A nanobody against a bacterial YEATS domain-containing protein

A tryptophan in one of the target's loops, flanked by two glycines, marks this site on a bacterial YEATS domain-containing protein. Other aromatic side chains and a pair of aspartates lie around it. The binder was a 124-residue nanobody. Every structure and outcome here came from computation, with nothing measured in an assay.

Target sequence: MNLRLRNAWKYTGDDLWDWRVFLEDDGTGDLDEVEWVEYLLHPTFPQPRRIRKDRDSQFSLSTRGWGVFLIRAFAHTRDGEKIKLQHQLHLSYDPEEGETD

Starting nanobody: QVQLVESGGGLVQAGGSLRLSCAASRRASEFAAVAWFRQAPGKEREFVAKIAAIGNRITYGDSVKGRFTISRDNAEYLVYLQMDSLKPEDTAVYYCAARGGPGGPGGGEEFYYWGQGTQVTVSS

The two are predicted to dock like this:
Amino acid sequence: MNLRLRNAWKYTGDDLWDWRVFLEDDGTGDLDEVEWVEYLLHPTFPQPRRIRKDRDSQFSLSTRGWGVFLIRAFAHTRDGEKIKLQHQLHLSYDPEEGETD
Amino acid sequence: QVQLVESGGGLVQAGGSLRLSCAASRRASEFAAVAWFRQAPGKEREFVAKIAAIGNRITYGDSVKGRFTISRDNAEYLVYLQMDSLKPEDTAVYYCAARGGPGGPGGGEEFYYWGQGTQVTVSS
Repeated sequence: MNLRLRNAWKYTGDDLWDWRVFLEDDGTGDLDEVEWVEYLLHPTFPQPRRIRKDRDSQFSLSTRGWGVFLIRAFAHTRDGEKIKLQHQLHLSYDPEEGETD
Repeated sequence: QVQLVESGGGLVQAGGSLRLSCAASRRASEFAAVAWFRQAPGKEREFVAKIAAIGNRITYGDSVKGRFTISRDNAEYLVYLQMDSLKPEDTAVYYCAARGGPGGPGGGEEFYYWGQGTQVTVSS
């Protein structure tokens, strides 16, 4: 299965970012086999286990933070498999680097 | 347990220089930011300087801009405050502080971890 995490961000000032993480299949169609995603955020986030079920948003999680960490996730497939994913969150102050809708 | 330990304080004449060090029990990049604050007797705590982990972005308080420089060592366990052109009004206890991790508003305090402080006294 060809699945990976990506992130986008927007700097909002005062060393604070809005960011989102989402699942990508690079055109293989493997996103259609995913039922839901659980994200495991750094313990300094409130409720660091986050569940997303919205396929249309690519199971996107949006939140805010001060810094970067290794995001862990599990993609739960419709046939009952659990796929482990990891992504090093990327943020910068450059407004031209971050935003991708 | 996170620990921050300041050192390098002392007595110095006006116009002189002093370098403070903050030794952290974790790499400085594991904090979202490391900062220096100071407090003189009978006054409120004042922001001095900050270095953020992302981009190594540096911010100074207006009263020290151009005279103080914050930096980190290559191993990132030490954060320095180089203080030049010192004035009697720079006399204070200087504190190292850290923003604990990447979690945003609602998940943590801006600066949660604090050292015990080091005294800087600038004589005329």

Residues are numbered sequentially along each chain, without an antibody scheme. At the start, the nanobody's CDR2 met the target's Asp15 and a hydrophobic patch around Trp17 and Tyr93. CDR3 lay against the target's Trp66 and the loop from His42 to Phe45, while CDR1 also touched Trp66. Each mutant was made from the running best, initially this design, and the changes were always in the nanobody.

1. The first mutant had aspartate in place of Ala32 in CDR1 and phenylalanine in place of Lys50 in CDR2. Ala32 had packed against the target's Trp66, and Lys50 had formed a salt bridge with its Asp15. Set against the running best, this was a far weaker predicted binder. It had no reliable placement on the target. Either a charge beside the tryptophan or the missing salt bridge could have been responsible.

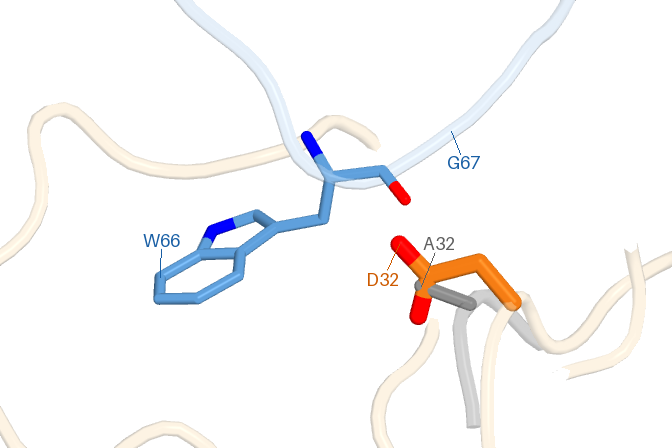
Aspartate in place of Ala32, laid onto the earlier pose near the target's Trp66 and Gly67, with the old side chain gray, the new one orange and target residues blue. The close-ups each come from a single predicted structure, whose polar contacts are dashed; the description keeps to bonds found in a majority of the models.

2. In CDR3 came valine in place of Gly101 and aspartate in place of Pro102. The glycine had grazed the target's His42, Thr44 and Trp66. The proline had nestled against His42, Phe45, Gly67 and Phe69, with a main-chain hydrogen bond to the backbone of Trp66. This mutant was dropped, its predicted binding far worse. No dependable pose emerged. A carboxylate would probably sit poorly in that aromatic pocket, though the valine may also have strained the loop.

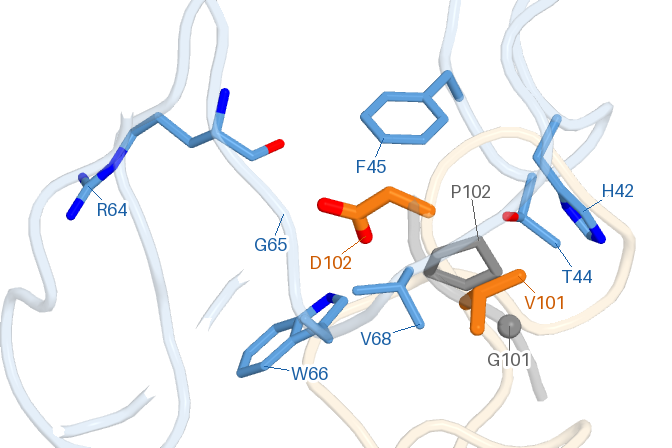
Aspartate in place of Pro102 and valine in place of Gly101, laid onto the earlier pose near the target's His42, Thr44, Phe45 and Trp66.

3. Phenylalanine in place of Lys50, the partner of the target's Asp15, was then tried alone. What this did was sharply reduce predicted binding. The complex again could not be placed with confidence, so this change sufficed for a loss like the first mutant's. An aromatic ring cannot pair with a carboxylate, and the salt bridge was probably an anchor.

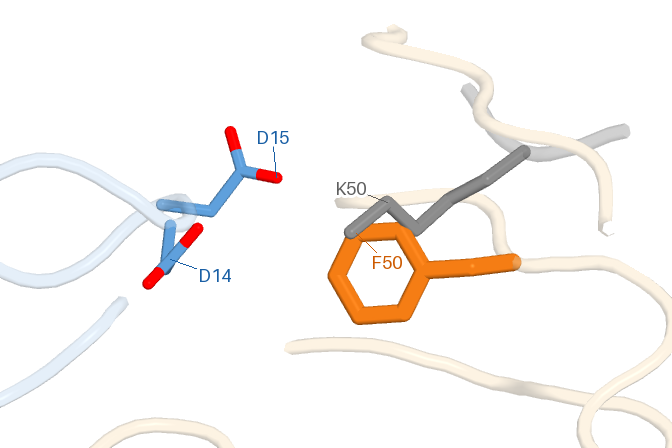
Phenylalanine in place of Lys50, with the target's Asp14 and Asp15.

4. This mutant carried proline in place of Gly101 and serine in place of Gly104. Both CDR3 glycines had made only glancing contact, the first with the target's His42, Thr44 and Trp66, the second with Phe45 and Arg64 through Trp66. The pair fell far short of the running best in predicted binding. Without a trustworthy pose, contacts offered no explanation. Gly101 may adopt backbone angles closed to proline and valine, but it was never changed alone.

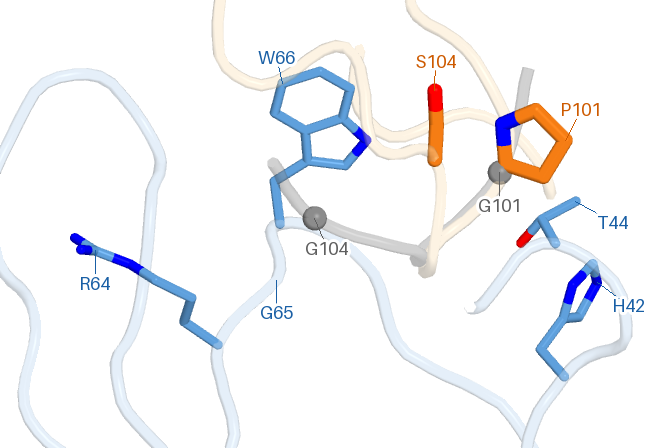
Proline in place of Gly101 and serine in place of Gly104, with the target's His42, Thr44, Arg64, Gly65 and Trp66.

5. Four changes came together: glutamate in place of Gly55, glycine in place of Arg99, phenylalanine in place of Pro102 and arginine in place of Pro105. On the target, Gly55 had brushed Tyr93, Arg99 had leaned on Trp66, Pro102 had occupied the aromatic pocket, and Pro105 had skimmed Leu16 and Trp66. The set was predicted to impair binding. The pose shifted, and Glu55 hydrogen-bonded to the target's Ser92 and the backbone of Tyr93. However, Gly99 scarcely reached Trp66, Phe102 lay against Phe45 and Pro46 without the rest of the pocket, and Arg105 approached the like-charged Arg64. The nanobody's Gly103 also lost its backbone hydrogen bond to the target's Thr44. Together these costs presumably outweighed the new contacts.

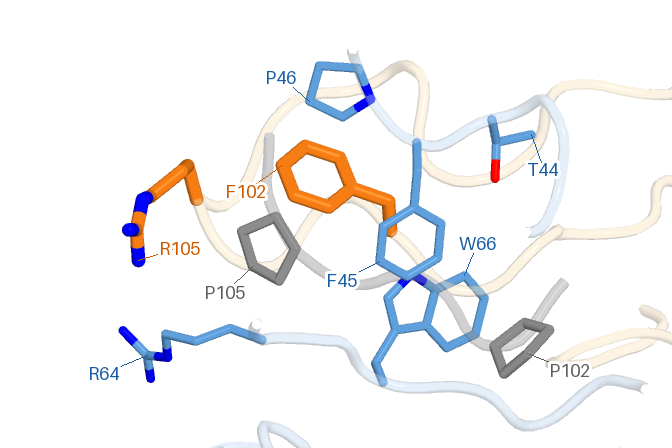
Phenylalanine in place of Pro102 and arginine in place of Pro105, with the old binder laid onto the new pose beside the target's Thr44, Phe45, Pro46, Arg64 and Trp66.

6. Next came phenylalanine in place of Gly104 and leucine in place of Gly108, both in CDR3. Gly104 had hovered by the target's Arg64 and Trp66, while Gly108 had no lasting contact. This mutant was a stronger predicted binder than the running best and replaced it. Phe104 packed against the target's Leu16, Arg64 and Trp66, a surface well suited to a flat ring, whereas Leu108 found no steady partner. The ring was the likelier source of the gain, although the two changes were not separated.

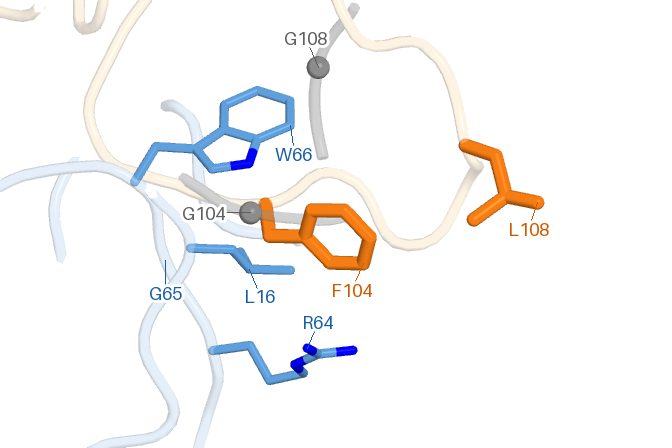
Phenylalanine in place of Gly104 and leucine in place of Gly108, with the target's Leu16, Arg64, Gly65 and Trp66.

7. The sole change was leucine in place of Ile54, the CDR2 residue seated against the target's Trp17, Gly67, Val68, Leu91 and Tyr93. This one was a keeper, predicted to bind better, and became the running best. Leucine retained all those neighbors except Gly67, so added contacts did not explain the gain. Branching one carbon farther from the backbone may simply have fitted the patch more comfortably.

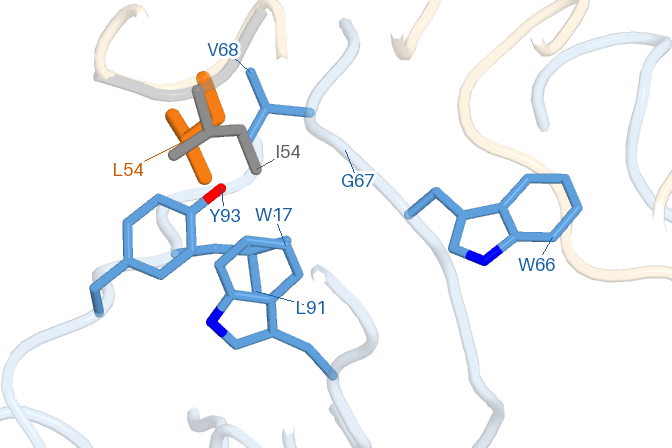
Leucine in place of Ile54, with the target's Trp17, Gly67, Val68, Leu91 and Tyr93.

8. This mutant had methionine in place of Leu54, alanine in place of Gly101, serine in place of Pro102 and glutamate in place of Phe111. Leu54 and Pro102 had filled their respective pockets, while Gly101 and Phe111 had lightly touched the target's Trp66. The effect was a large reduction in predicted binding. In a shifted pose, Met54 kept leucine's partners and Ala101 met Trp66, but Ser102 only grazed Pro46 and Glu111 made no steady contact. The nanobody's Lys50 lost a salt bridge it had by then formed with the target's Asp14, and Phe104 left Leu16. The vacated proline pocket was a plausible cause, though not an isolated one.

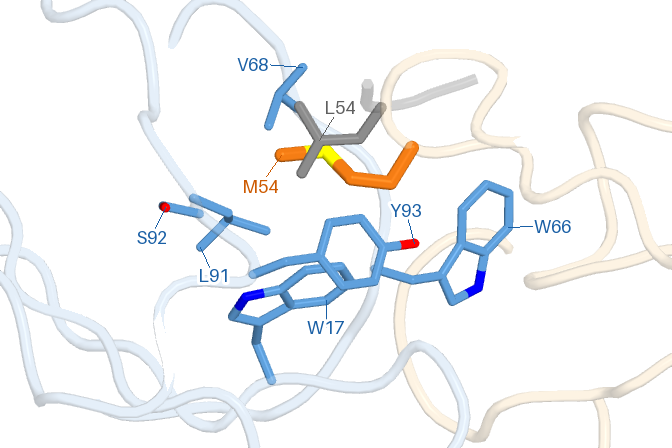
Methionine in place of Leu54, with the target's Trp17, Val68, Leu91 and Tyr93.

9. Serine in place of Ala32 added a hydroxyl to a CDR1 residue that now only brushed the target's Trp66. The mutant underperformed the running best in predicted binding. Ser32 packed against Trp66 and the nanobody's Arg99 gained a salt bridge to the target's Asp15, but Lys50 lost its bridge to Asp14. That rearrangement, or a polar group pressed against the ring, may have been the cost.

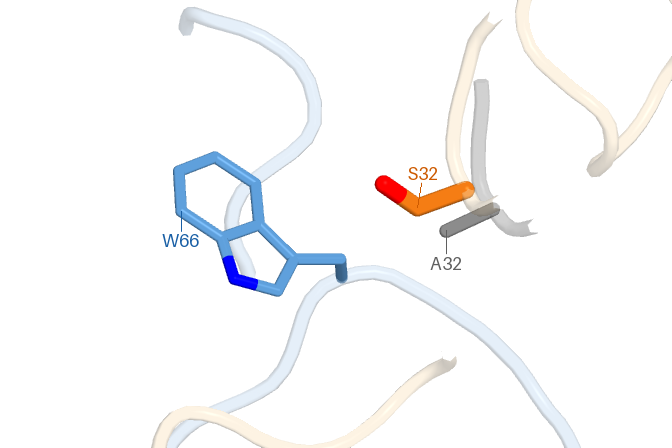
Serine in place of Ala32, with the target's Trp66.

10. Valine in place of Pro102 altered only the CDR3 residue in the aromatic pocket, whose backbone bonded to the target's Trp66. The change was predicted to impair binding severely. Valine touched the same four pocket residues, yet its backbone now bonded to Thr44, while the nanobody's Gly103 switched from Thr44 to Trp66. Lys50 lost the target's Asp14, and Leu54 lost Val68. Hydrophobicity alone seemed insufficient: proline's ring probably set the loop's shape, consistent with the losses in every mutant that replaced it.

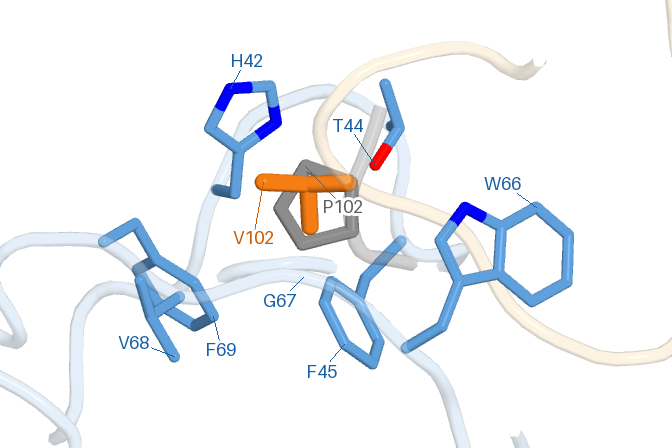
Valine in place of Pro102, with the target's His42, Thr44, Phe45, Trp66, Gly67 and Phe69.

11. Here the changes were isoleucine in place of Ala52, alanine in place of both Gly100 and Gly103, and tyrosine in place of Glu110. Ala52 had rested on the target's Asp15, Gly100 had grazed Thr44, and Gly103 had hydrogen-bonded to it. Glu110 had lain against Trp66, near the like-charged Asp14. Beside the running best, this mutant was a much weaker predicted binder. Ile52 still met Asp15, but Ala100 and Tyr110 had no steady partners. Ala103 packed on Thr44 and Phase45's ring while bonding to Trp66 instead, and Lys50 again lost Asp14. Added methyl groups may have distorted CDR3, although no single change could be blamed.

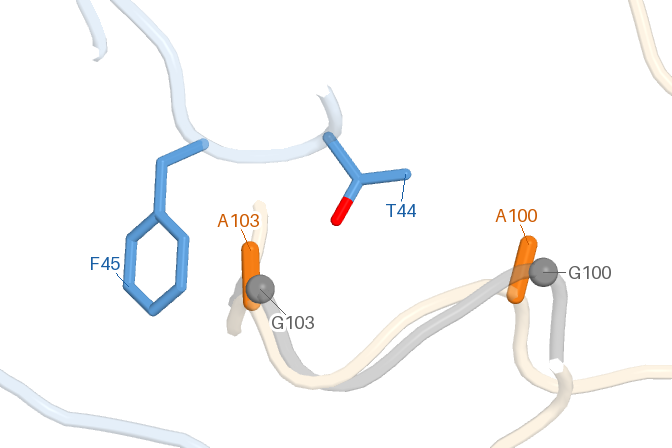
Alanine in place of Gly103 and of Gly100, with the target's Thr44 and Phe45.

12. This mutant combined valine in place of Ala33, a CDR1 residue with no steady contact, and tyrosine in place of Phe104, which lay on the target's Leu16, Arg64 and Trp66. It brought no real gain or loss in predicted binding, and the running best stood. Val33 reached the target's Asp15, while Tyr104 kept the ring's contacts and added Gly65. Either aromatic residue appeared to suit that surface.

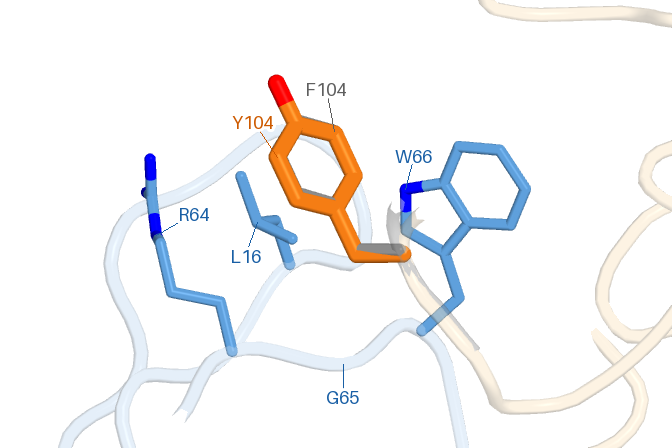
Tyrosine in place of Phe104, with the target's Leu16, Arg64, Gly65 and Trp66.

13. Tyrosine in place of Phe104 returned, with threonine in place of Ile58, glycine in place of Leu108 and glutamine in place of Tyr112. Of the old residues, only Phe104 had consistently touched the target. What this set did was boost predicted binding, and all four changes were carried forward. Tyr104 had the same partners as phenylalanine, Gln112 just reached the target's Trp66, and Thr58 and Gly108 made no steady contact. The contacts did not explain the gain, and no one change could take the credit.

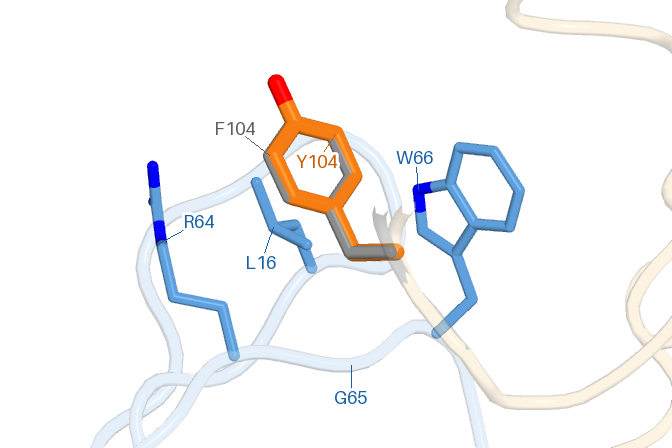
Tyrosine in place of Phe104, beside the target's Leu16, Arg64, Gly65 and Trp66.

14. Valine in place of Ala33 was now paired with glycine in place of Asn56 in CDR2. Neither old residue had a regular partner on the target. The mutant roughly matched the running best in predicted binding and was not kept. Val33 again met the target's Asp15, and Gly56 stayed out of the interface. A nonpolar contact with a carboxylate presumably offered little.

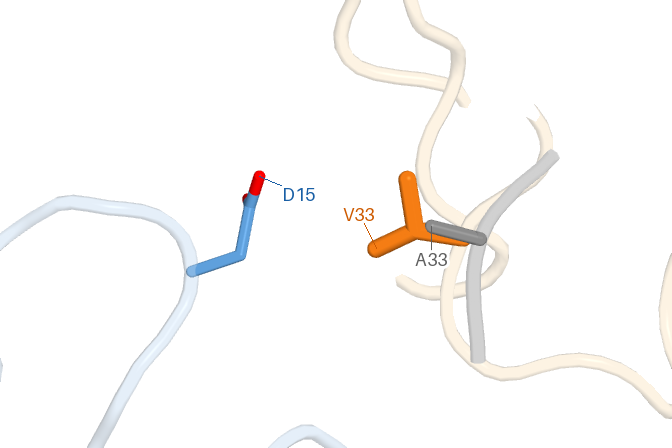
Valine in place of Ala33, with the target's Asp15.

15. In CDR3 came leucine in place of Glu110, which had sat near the target's Asp14, and lysine in place of Gln112, which had skimmed Trp66. The pair was predicted to make essentially no difference to binding, leaving the running best unchanged. Leu110 lightly touched Asp14 and Trp66, and Lys112 had no steady contact. The repulsion between the two acids was probably mild, unless the changes offset each other.

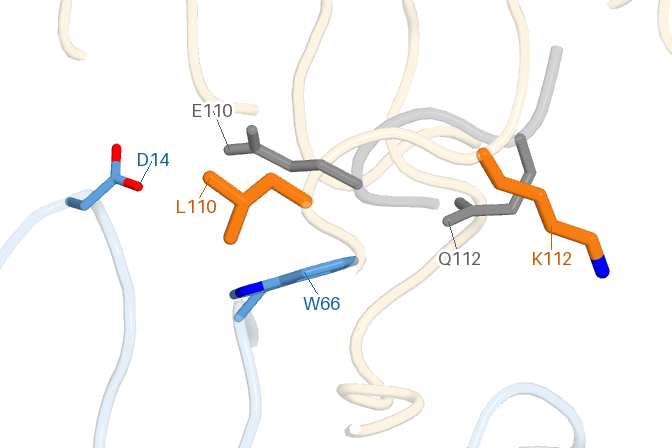
Leucine in place of Glu110 and lysine in place of Gln112, with the target's Asp14 and Trp66.

16. Isoleucine in place of Leu54 and glycine in place of Tyr104 restored two starting residues. Leu54 had occupied the target's Trp17 patch, and Tyr104 had covered Leu16, Arg64 and Trp66. This mutant was a far weaker predicted binder than the running best. Ile54 regained the target's Gly67, but Gly104 barely reached the surface the ring had covered, although the nanobody's Pro105 now packed against Leu16. Given mutants 6 and 7, both reversions probably contributed.

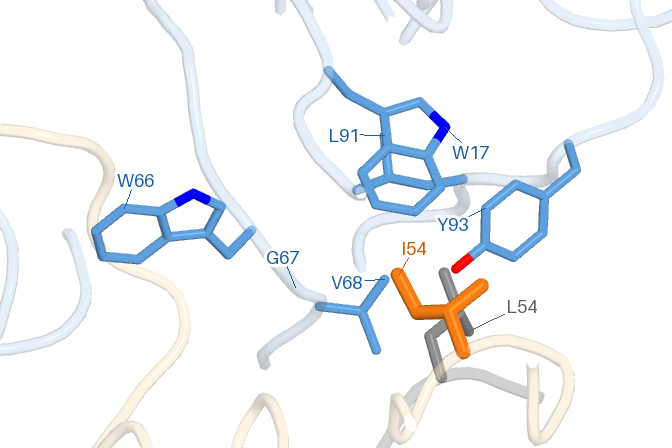
Isoleucine in place of Leu54, with the target's Trp17, Gly67, Val68, Leu91 and Tyr93.

The best design overall was mutant 13, which differed from the start at Leu54, Thr58, Tyr104 and Gln112. It was predicted to bind far better than the starting nanobody, with a confidently modelled interface.

Final nanobody: QVQLVESGGGLVQAGGSLRLSCAASRRASEFAAVAWFRQAPGKEREFVAKIAALGNRTTYGDSVKGRFTISRDNAEYLVYLQMDSLKPEDTAVYYCAARGGPGYPGGGEEFQYWGQGTQVTVSS

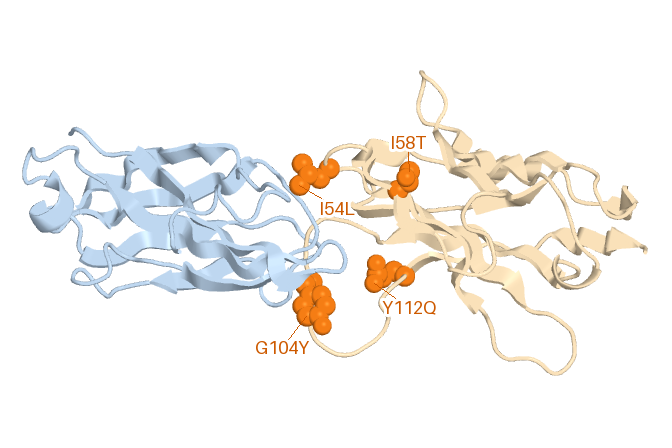
The whole final complex, with the target pale blue, the nanobody pale orange and the side chains that differ from the start as orange spheres.

Against this target, the predictions favored a nanobody that surrounded Trp66, using Arg99, Pro105 and an aromatic ring at position 104, either phenylalanine or tyrosine, that also covered the target's Leu16 and Arg64. They favored proline at 102 in the pocket of His42, Phase45, Gly67 and Phe69, with Gly103 bonding to the target's Thr44. In CDR2, they favored lysine at 50 facing the target's Asp14 and Asp15, and leucine over isoleucine at 54 against Trp17, Val68, Leu91 and Tyr93. The changes to avoid were replacing the nanobody's Lys50 or Pro102 and putting a polar side chain at 32. Stripping the ring from 104 or enlarging the glycines at 100, 101 and 103 also looked unfavorable, though those changes were only tried alongside others.